# Designing a minibinder against a UbiD family decarboxylase

How does a small protein hold on to a surface that mixes a β-strand, nonpolar side chains and scattered charges? Polar groups that give up water need new partners, and nonpolar groups need neighbors of matching shape. Here a 78-residue minibinder faces that problem on a UbiD family decarboxylase from Alphaproteobacteria, possibly one domain of the protein.

Target sequence: MPPEACSYRIAVLSIAKRYAGQARRVMLGLWSLLPQFTYTKLLIVVDEDINVRSWDDVMWAVATRSDPSRDLVAINDTPIDYLDFASPKSGLGGKLGIDATTKIAPEVDREWGQVLAMDPAVAARVDEIWGRLGLDVNHLKGTA

Starting binder: GDPFVNPKSLKKGNTMFVHIRPNKKDPNITDFLFIIPVKSKKARKEVAKKYRKHNPPDTKITSEYKGGEALILVEMPH

This is the structural model for those sequences.
């Protein structure tokens, strides 16, 4: 039984998208292997240019970068926190993943729309968080 | 903690934000930066304690409290 205190019902995930199917692979791996995600019934995966703390920005990514016929993972009868009273059974319910990342071939067979440059304030804030934890964010952005 | 059956309380305490990046020093490690809204420094300590308890002892975990958030970095080997 994974520890309940380490798992949240909703997670917004920022990934460095690099290959087709990556967001789906991440969702399945996190649900299956990591106790921090055991009771997470909603995963929304976005690119690095999305401000994960802004529901407006997250929903913009969902609106513009996801299509329900391609980008959903829905799984029934999964472990859910027994205190999650929205679940259909005590301790058991569904999970939903939304891939709101930029699509790359073969995830899409039409030209993908252009994206304006990332807001410099969002980029600087992510770098600042990594720096406060002793991480060298310049190596993450530049050539190693 | 907050009452378990209050839907408004559950709504406030039920979202986390996670940045997932390759570790720049070791390609066999993935960095997870968990950003968890918490009420206090004491609540951050409790979250960090639980993360340490439920990860292998050789997993590097660092944490910080700032601006109402617990920032927990987990350097997870593949």
């Amino acid at each position: 039984m994974p520890p309940e205190a380490c798992s949240y019902r909703i997670a917004v995930l920022s990934i460095a998208k690099r290959y087709a199917g990556q967001a789906r692979r991440v969702m399945l791996g996190l649900w299956s292997l990591l106790p921090q995600f055991t009771y997470t019934k909603l995963l929304i995966v976005v690119d690095e240019d999305i401000n994960v703390r802004s529901w407006d920005d997250v929903m913009w990514a969902v609106a513009t970068r996801s299509d329900p016929s391609r980008d959903l993972v829905a799984i029934n009868d999964t472990p859910i926190d027994y205190l999650d009273f929205a679940s259909p059974k005590s301790g058991l319910g569904g999970k939903l993943g939304i891939d709101a990342t930029t699509k790359i071939a073969p995830e899409v067979d039409r030209e993908w729309g252009q994206v304006l440059a990332m807001d410099p304030a969002v980029a600087a804030r992510v770098d600042e968080i990594w720096g406060r934890l002793g991480l060298d964010v310049n190596h993450l952005k530049g050539t190693a | 903690g907050d009452p378990f059956v209050n839907p408004k309380s559950l709504k406030k305490g039920n979202t986390m934000f996670v940045h997932i990046r390759p570790n720049k020093k070791d390609p066999n490690i993935t960095d997870f930066l968990f950003i968890i809204p918490v009420k206090s420094k004491k609540a951050r300590k409790e979250v960090a304690k639980k993360y340490r308890k439920h990860n292998p002892p050789d997993t590097k975990i660092t944490s910080e409290y700032k601006g109402g958030e617990a920032l927990i970095l987990v350097e997870m080997p593949h």

All structures are predicted, and each effect comes from comparing modelled interfaces, with nothing measured. Every step makes substitutions in the parent, the best binder so far.

## Step 1: T15I

What happens when Thr15, in the binder's first strand, becomes isoleucine?

The prediction is essentially unchanged, and the parent stays. Both β-branched side chains rest against target Ile10, so trading the hydroxyl for more hydrocarbon brings no new partner. Elsewhere, binder Arg21 loses a hydrogen bond to target Ser14.

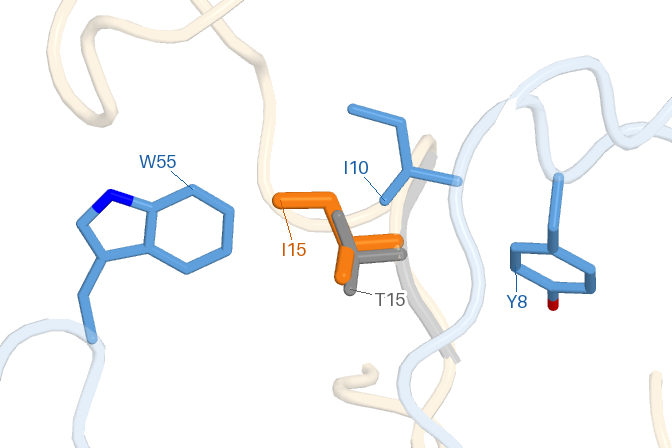
T15I near target Tyr8, Ile10 and Trp55, with the old side chain gray, the new one orange and target residues blue. The close-ups each come from a single predicted structure, whose polar contacts are dashed; some don't hold up in repeat predictions, and the text doesn't count them.

## Step 2: K24N/I35Y/E69Q

How does the binder fare with two charges removed and a strand isoleucine made aromatic?

It comes out behind in the prediction and is dropped. In the parent, loop residue Lys24 has no lasting contact, while Ile35 lies against target Arg53 and Glu69 forms a salt bridge with it. Disturbing both partners of that arginine may be costly, but the variant has no reliable pose to check.

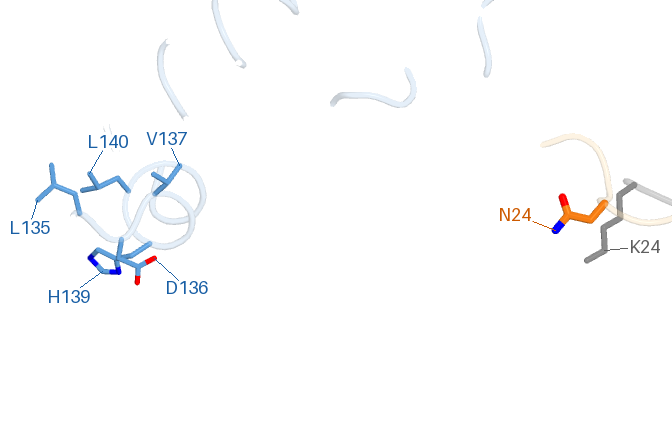
K24N near target Leu135, Asp136, Val137 and His139.

## Step 3: I36A

Does it matter if Ile36, in the binder's second strand, shrinks to alanine?

The calculation finds little difference, so the parent is kept. Alanine still reaches target Tyr8, and binder Pro37 now joins it there. Binder Met16, Val18 and Phe32 each lose some packing, while His19 gains target Val126, so gains and losses may offset each other.

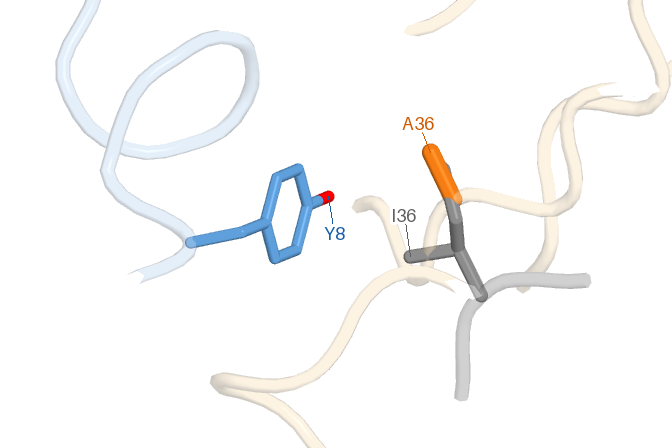
I36A beside target Tyr8.

## Step 4: R21K

Can lysine stand in for Arg21 at the end of the binder's first strand?

The predicted effect is neutral, and the parent remains. Arginine hydrogen-bonds to target Ser14, lies against Trp130 and forms a salt bridge with Glu48. Lysine only grazes Glu48, and the binder shifts. Those particular arginine contacts seem dispensable, at least while the positive charge remains.

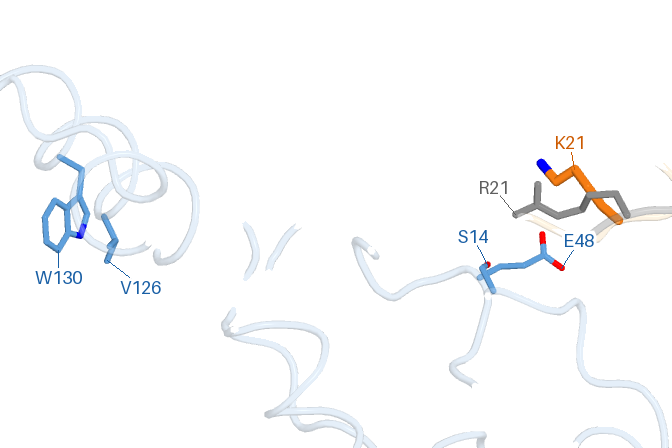
R21K among target Ser14, Glu48, Val126 and Trp130.

## Step 5: T15D/D31V/H54W

What follows from adding an acid to one strand, removing one from the next and placing tryptophan in the helix?

The calculation disfavors the combination, which is discarded. In the parent, Thr15 contacts target Ile10, Asp31 contacts Trp130, and His54 brushes Pro35. A carboxylate beside nonpolar Ile10 could be unfavorable, but no trustworthy pose emerges and no single substitution can be blamed.

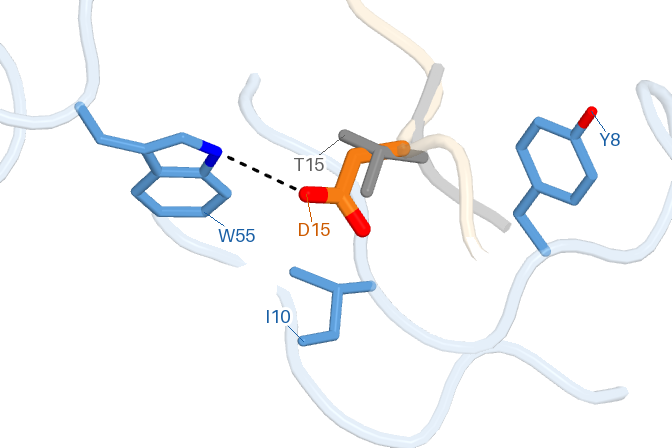
T15D near target Tyr8, Ile10 and Trp55.

## Step 6: I36L

What if binder Ile36 becomes its isomer, leucine?

This substitution is predicted to improve binding, and the variant becomes the parent. Leucine sits against target Tyr8, as isoleucine did. Binder His19 gains target Val52, and binder Phe4 leaves target Leu83. Moving the branch point may give a better fit, though the contacts do not clearly explain the gain.

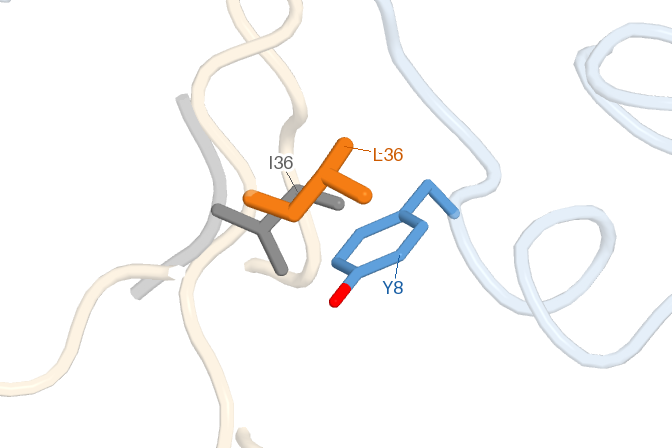
I36L beside target Tyr8.

## Step 7: M16V/E46H/V47W

How does a shorter side chain in the first strand fare alongside two new rings in the helix?

The variant comes out far behind in the prediction and is set aside. The parent's Met16 nestles among target Tyr8, Ala11 and Phe37, with its backbone bonded to Ile10 and Val12. Binder Glu46 and Val47 only skim the target around Glu4. Losing methionine's reach is a plausible cause, but it is not isolated, and the variant's pose is uncertain.

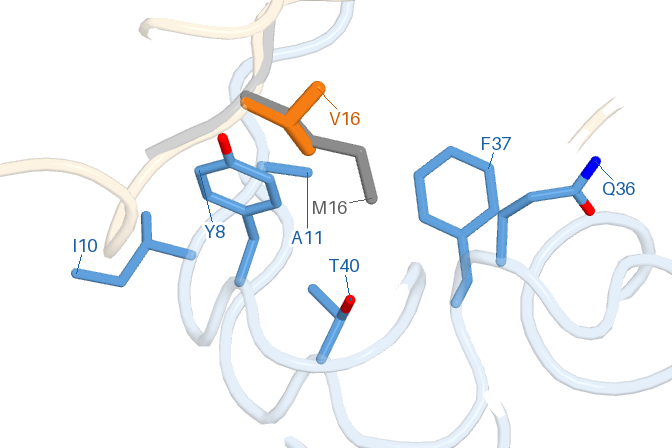
M16V among target Tyr8, Ile10, Ala11 and Phe37.

## Step 8: E64K

What does reversing the charge of Glu64, in the binder's third strand, do?

The prediction hardly moves, and the parent stands. Glutamate lies against target Leu133, whereas lysine finds no consistent partner in a shifted pose. This contact appears to contribute little.

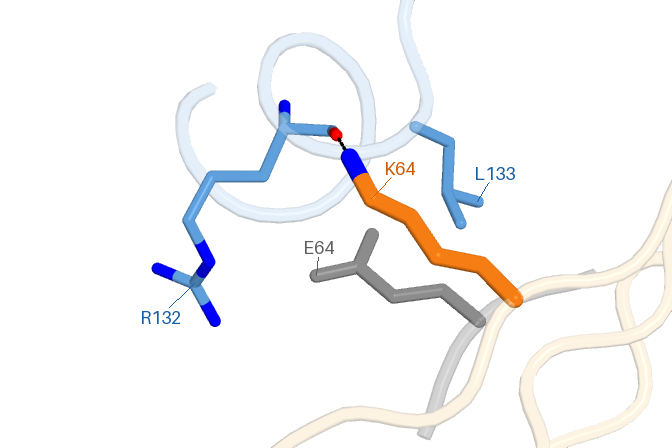
E64K near target Arg132 and Leu133.

## Step 9: N14D/V18T/K25E

How does the binder respond to two new acids and a hydroxyl in its first strand?

The predicted effect is negative, so none is kept. Asp14 retains asparagine's backbone bond to target Arg9, and Glu25 loses lysine's faint contact with target Asn138 and His139. Thr18 preserves the backbone bonds to target Val12 and Ser14 but loses valine's packing on Leu13 and Phe37. That loss is a likely contributor, though this step cannot separate it.

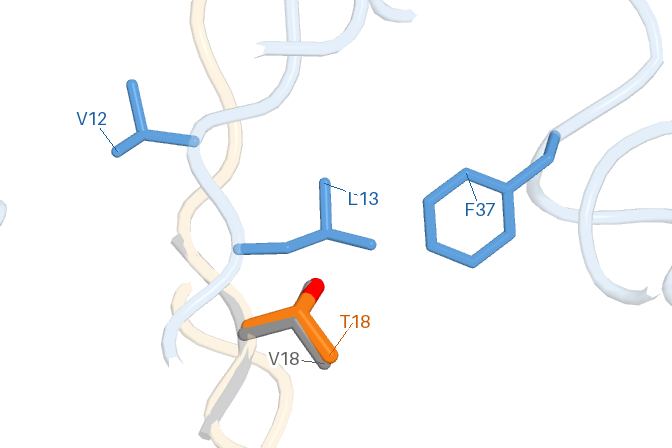
V18T beside target Val12, Leu13 and Phe37.

## Step 10: L10F

Does an aromatic ring in place of Leu10, in the binder's N-terminal loop, make a difference?

The two designs are about level in the calculation, and the parent is retained. Leucine only grazes target Arg9, and phenylalanine makes no lasting contact as the pose moves. Extra nonpolar area presumably offers little without a surface to cover.

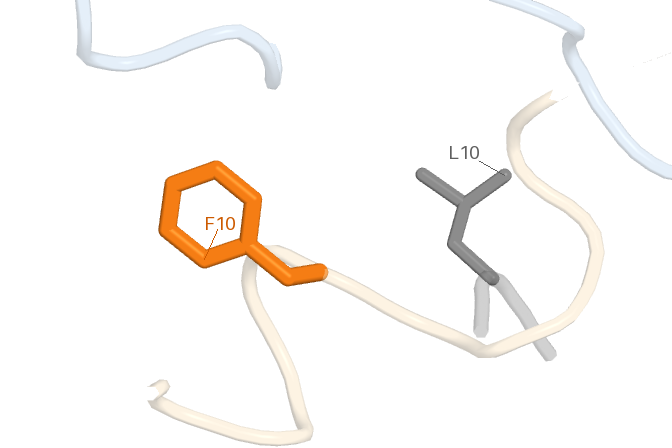
L10F with the old binder laid onto the new pose, where no target residue is close enough to be drawn.

## Step 11: K8A/K11I/E64K

What happens when two loop lysines become nonpolar and Glu64 becomes lysine?

The variant comes out far ahead in the prediction and is the new parent. Neither loop lysine had a steady partner. Now Ile11 lies across target Cys6, Ser7 and Tyr8, and Ala8 brushes Cys6. Lys64 only skims target Arg132 and Leu133. The pose shifts, and binder His19 takes over from Arg21 in hydrogen-bonding to target Ser14.

Since E64K alone was neutral, the loop substitutions probably drive the gain by settling that loop against the target. Ile11 makes more contact, but its share cannot be separated from Ala8's.

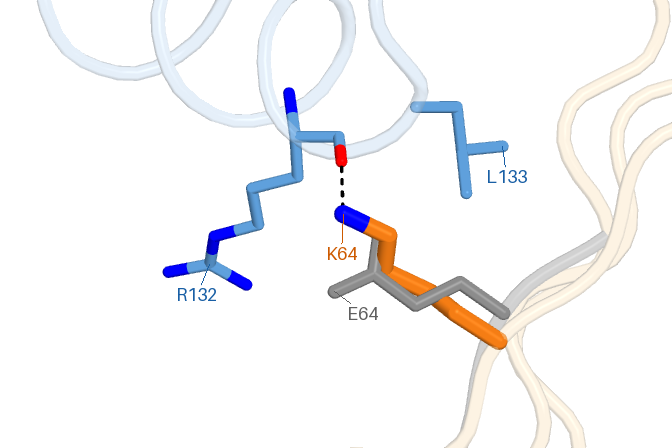
E64K, one of this step's three substitutions, near target Arg132 and Leu133.

## Step 12: R21Y

Can tyrosine take the place of binder Arg21?

It is predicted to impair binding, and arginine stays. In this parent, Arg21 forms a salt bridge with target Asp127 and lies against Trp130. Tyrosine keeps neither, the pose moves, and binder His19 loses target Ser14 and Trp130. Since lysine was tolerated earlier, a flexible, positive side chain seems to suit this acidic neighborhood.

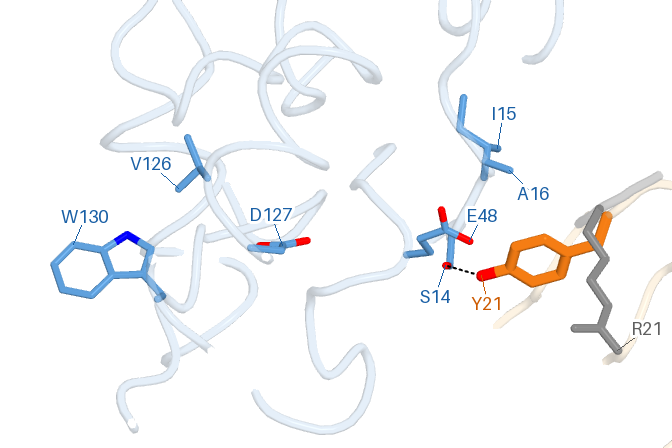
R21Y near target Ser14, Glu48, Asp127 and Trp130.

## Step 13: F4W/I20V/I72V

What results from enlarging a loop aromatic and trimming two strand isoleucines?

There is no clear predicted change, and the parent carries on. Trp4 gives up Phe4's contacts with target Ser7, Pro35 and Gln36. Val20 keeps the backbone bond to target Ser14 and the packing on Ile15, and adds Leu13. Binder position 72 stays off the interface. The substitutions may each be mild, or they may cancel.

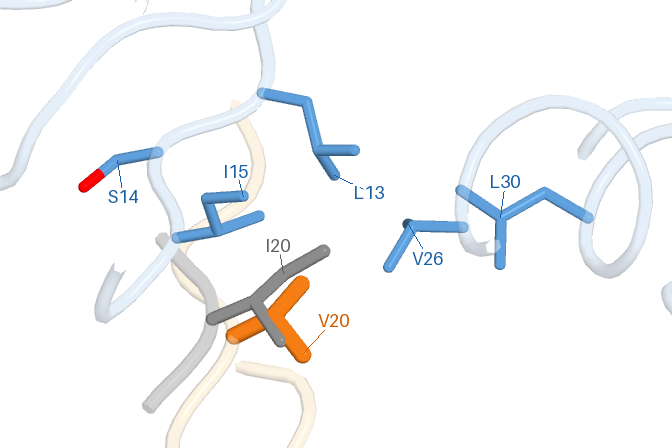
I20V among target Leu13, Ser14, Ile15, Val26 and Leu30.

## Step 14: P37W

How does tryptophan fare in place of Pro37 in the binder's second strand?

The calculation strongly disfavors it, so proline is kept. The backbone hydrogen bond to target Tyr8 survives, but packing against that residue is lost and the binder shifts. Proline's compact, rigid ring probably fits where a bulky indole cannot. A new salt bridge from binder Arg21 to target Glu48 does not compensate.

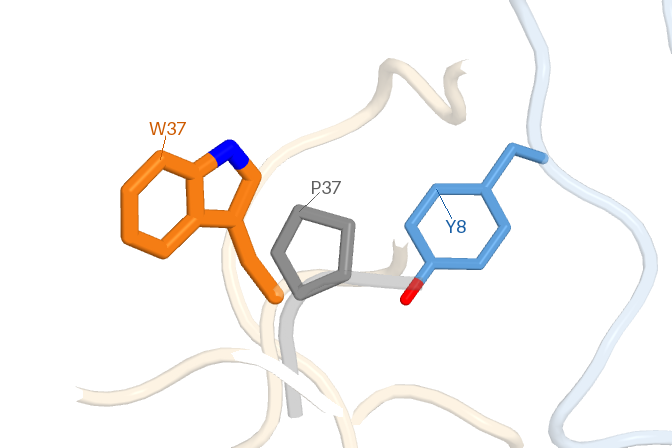
P37W beside target Tyr8.

## Step 15: V18T

What does threonine at binder position 18 do on its own?

It falls behind the parent in the prediction and is not adopted. The backbone bonds to target Val12 and Ser14 persist, but packing on Leu13 and Phe37 disappears, as in step 9. Threonine nearly matches valine in shape, so the likely cost is placing a hydroxyl in a nonpolar patch.

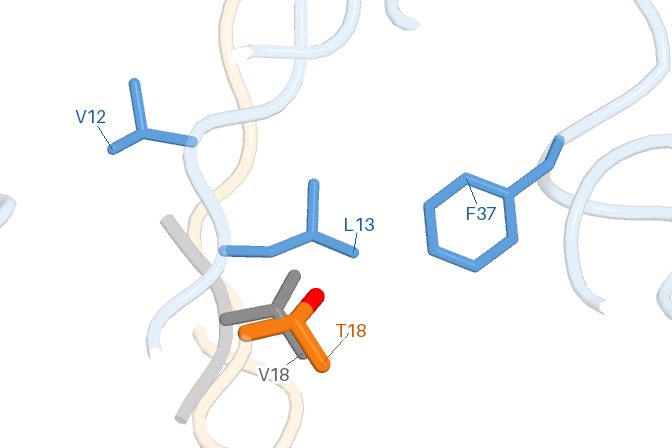
V18T next to target Val12, Leu13 and Phe37.

## Step 16: M16V/K24R/D31Q

What if valine at binder position 16 is combined with a loop arginine and a strand glutamine?

The predicted effect is strongly negative, and the parent is unchanged. Val16 keeps its backbone bonds and still touches target Tyr8 and Ala11, but no longer reaches Phe37. Arg24 gains a salt bridge with target Asp127, and Gln31 stays on Trp130. In the shifted pose, binder Ile11 and Pro37 both lose target Tyr8. M16V is again a suspect, though never tested alone.

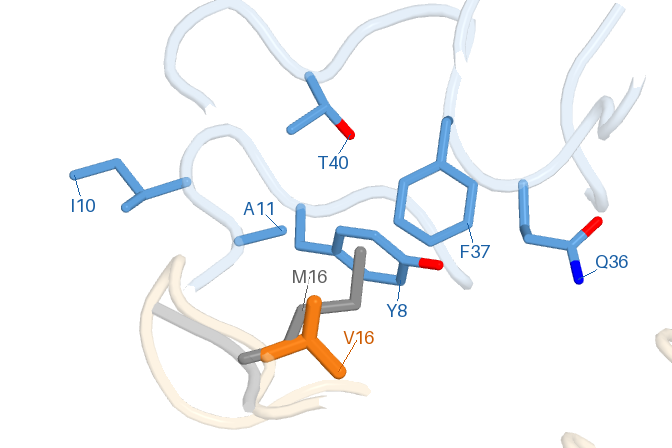
M16V near target Tyr8, Ala11, Gln36 and Phe37.

## Step 17: P3N/T15V/F34I

How does the binder fare with a polar residue near its N-terminus and two aliphatic substitutions in its strands?

The set is predicted to impair binding greatly and is dropped. Asn3 loses proline's packing on target Thr38 and Tyr39, and Ile34 barely reaches target Gln36 and Phe37, which phenylalanine covered. Val15 still contacts target Ile10. The pose also moves. Because isoleucine was tolerated at position 15, the other two substitutions are the likelier causes.

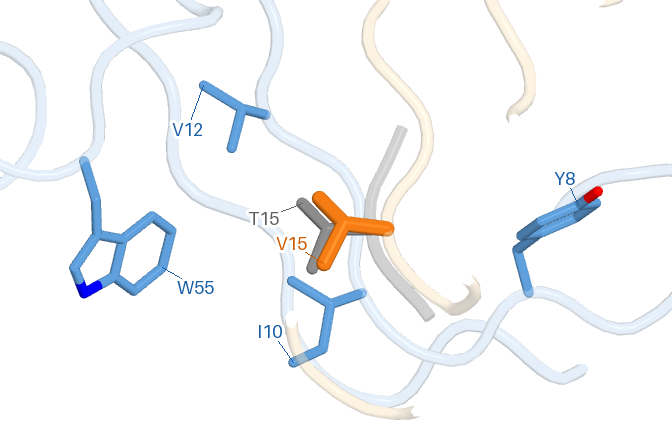
T15V near target Tyr8, Ile10, Val12 and Trp55.

## Step 18: F17H

Can histidine replace Phe17 in the binder's first strand?

The prediction is about even, so the parent stays. Histidine keeps the packing on target Val12 and Val52 and adds a hydrogen bond to the Val52 backbone, while losing contact with Arg53. The polar ring may be tolerated because it finds a hydrogen-bonding partner.

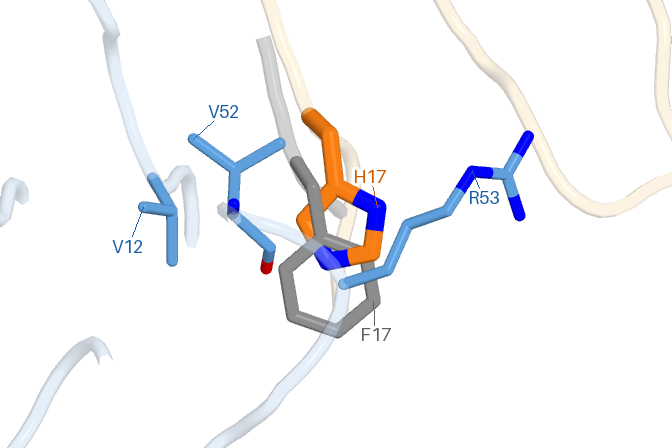
F17H beside target Val12, Val52 and Arg53.

## The resulting design

The best design is the parent from step 11, carrying K8A/K11I/I36L/E64K. It comes out far ahead of the starting binder in the prediction, and its interface is modelled with confidence.

Final binder: GDPFVNPASLIKGNTMFVHIRPNKKDPNITDFLFILPVKSKKARKEVAKKYRKHNPPDTKITSKYKGGEALILVEMPH

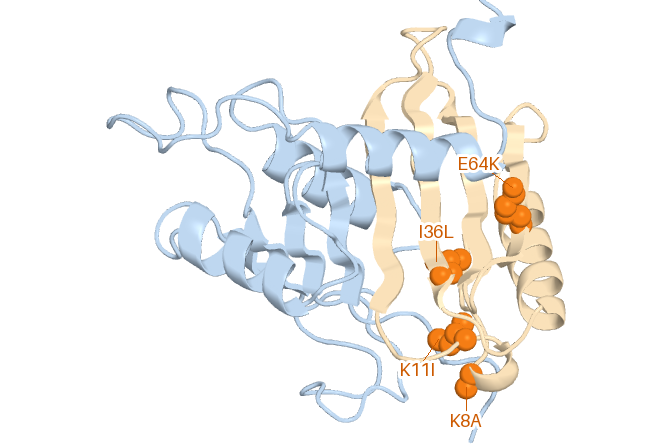
The final complex, with the target pale blue, the binder pale orange and side chains that differ from the start shown as orange spheres.

## What this target wants from a binder

The predictions favor a strand, binder residues 14 to 20, that pairs its backbone with the target from Arg9 to Ser14. That pairing appears to need nonpolar support around target Phe37: valine at binder position 18 and, on less direct evidence, long Met16 and aromatic Phe34.

Around target Tyr8, the calculation favors leucine at binder position 36, compact proline at 37, and nonpolar Ala8 and Ile11 together in the loop. Near target Asp127 and Trp130, it prefers a positive side chain to tyrosine at binder position 21. Binder Ile35 and Glu69, which meet target Arg53, and Pro3, which meets Tyr39, may be worth keeping, though each was changed only in combination. Binder positions 10, 15, 17 and 64 each accept an alternative with little predicted effect.

The predictions argue against a hydroxyl at binder position 18, a bulky ring at 37 and, more tentatively, shorter side chains that fall away from target Phe37.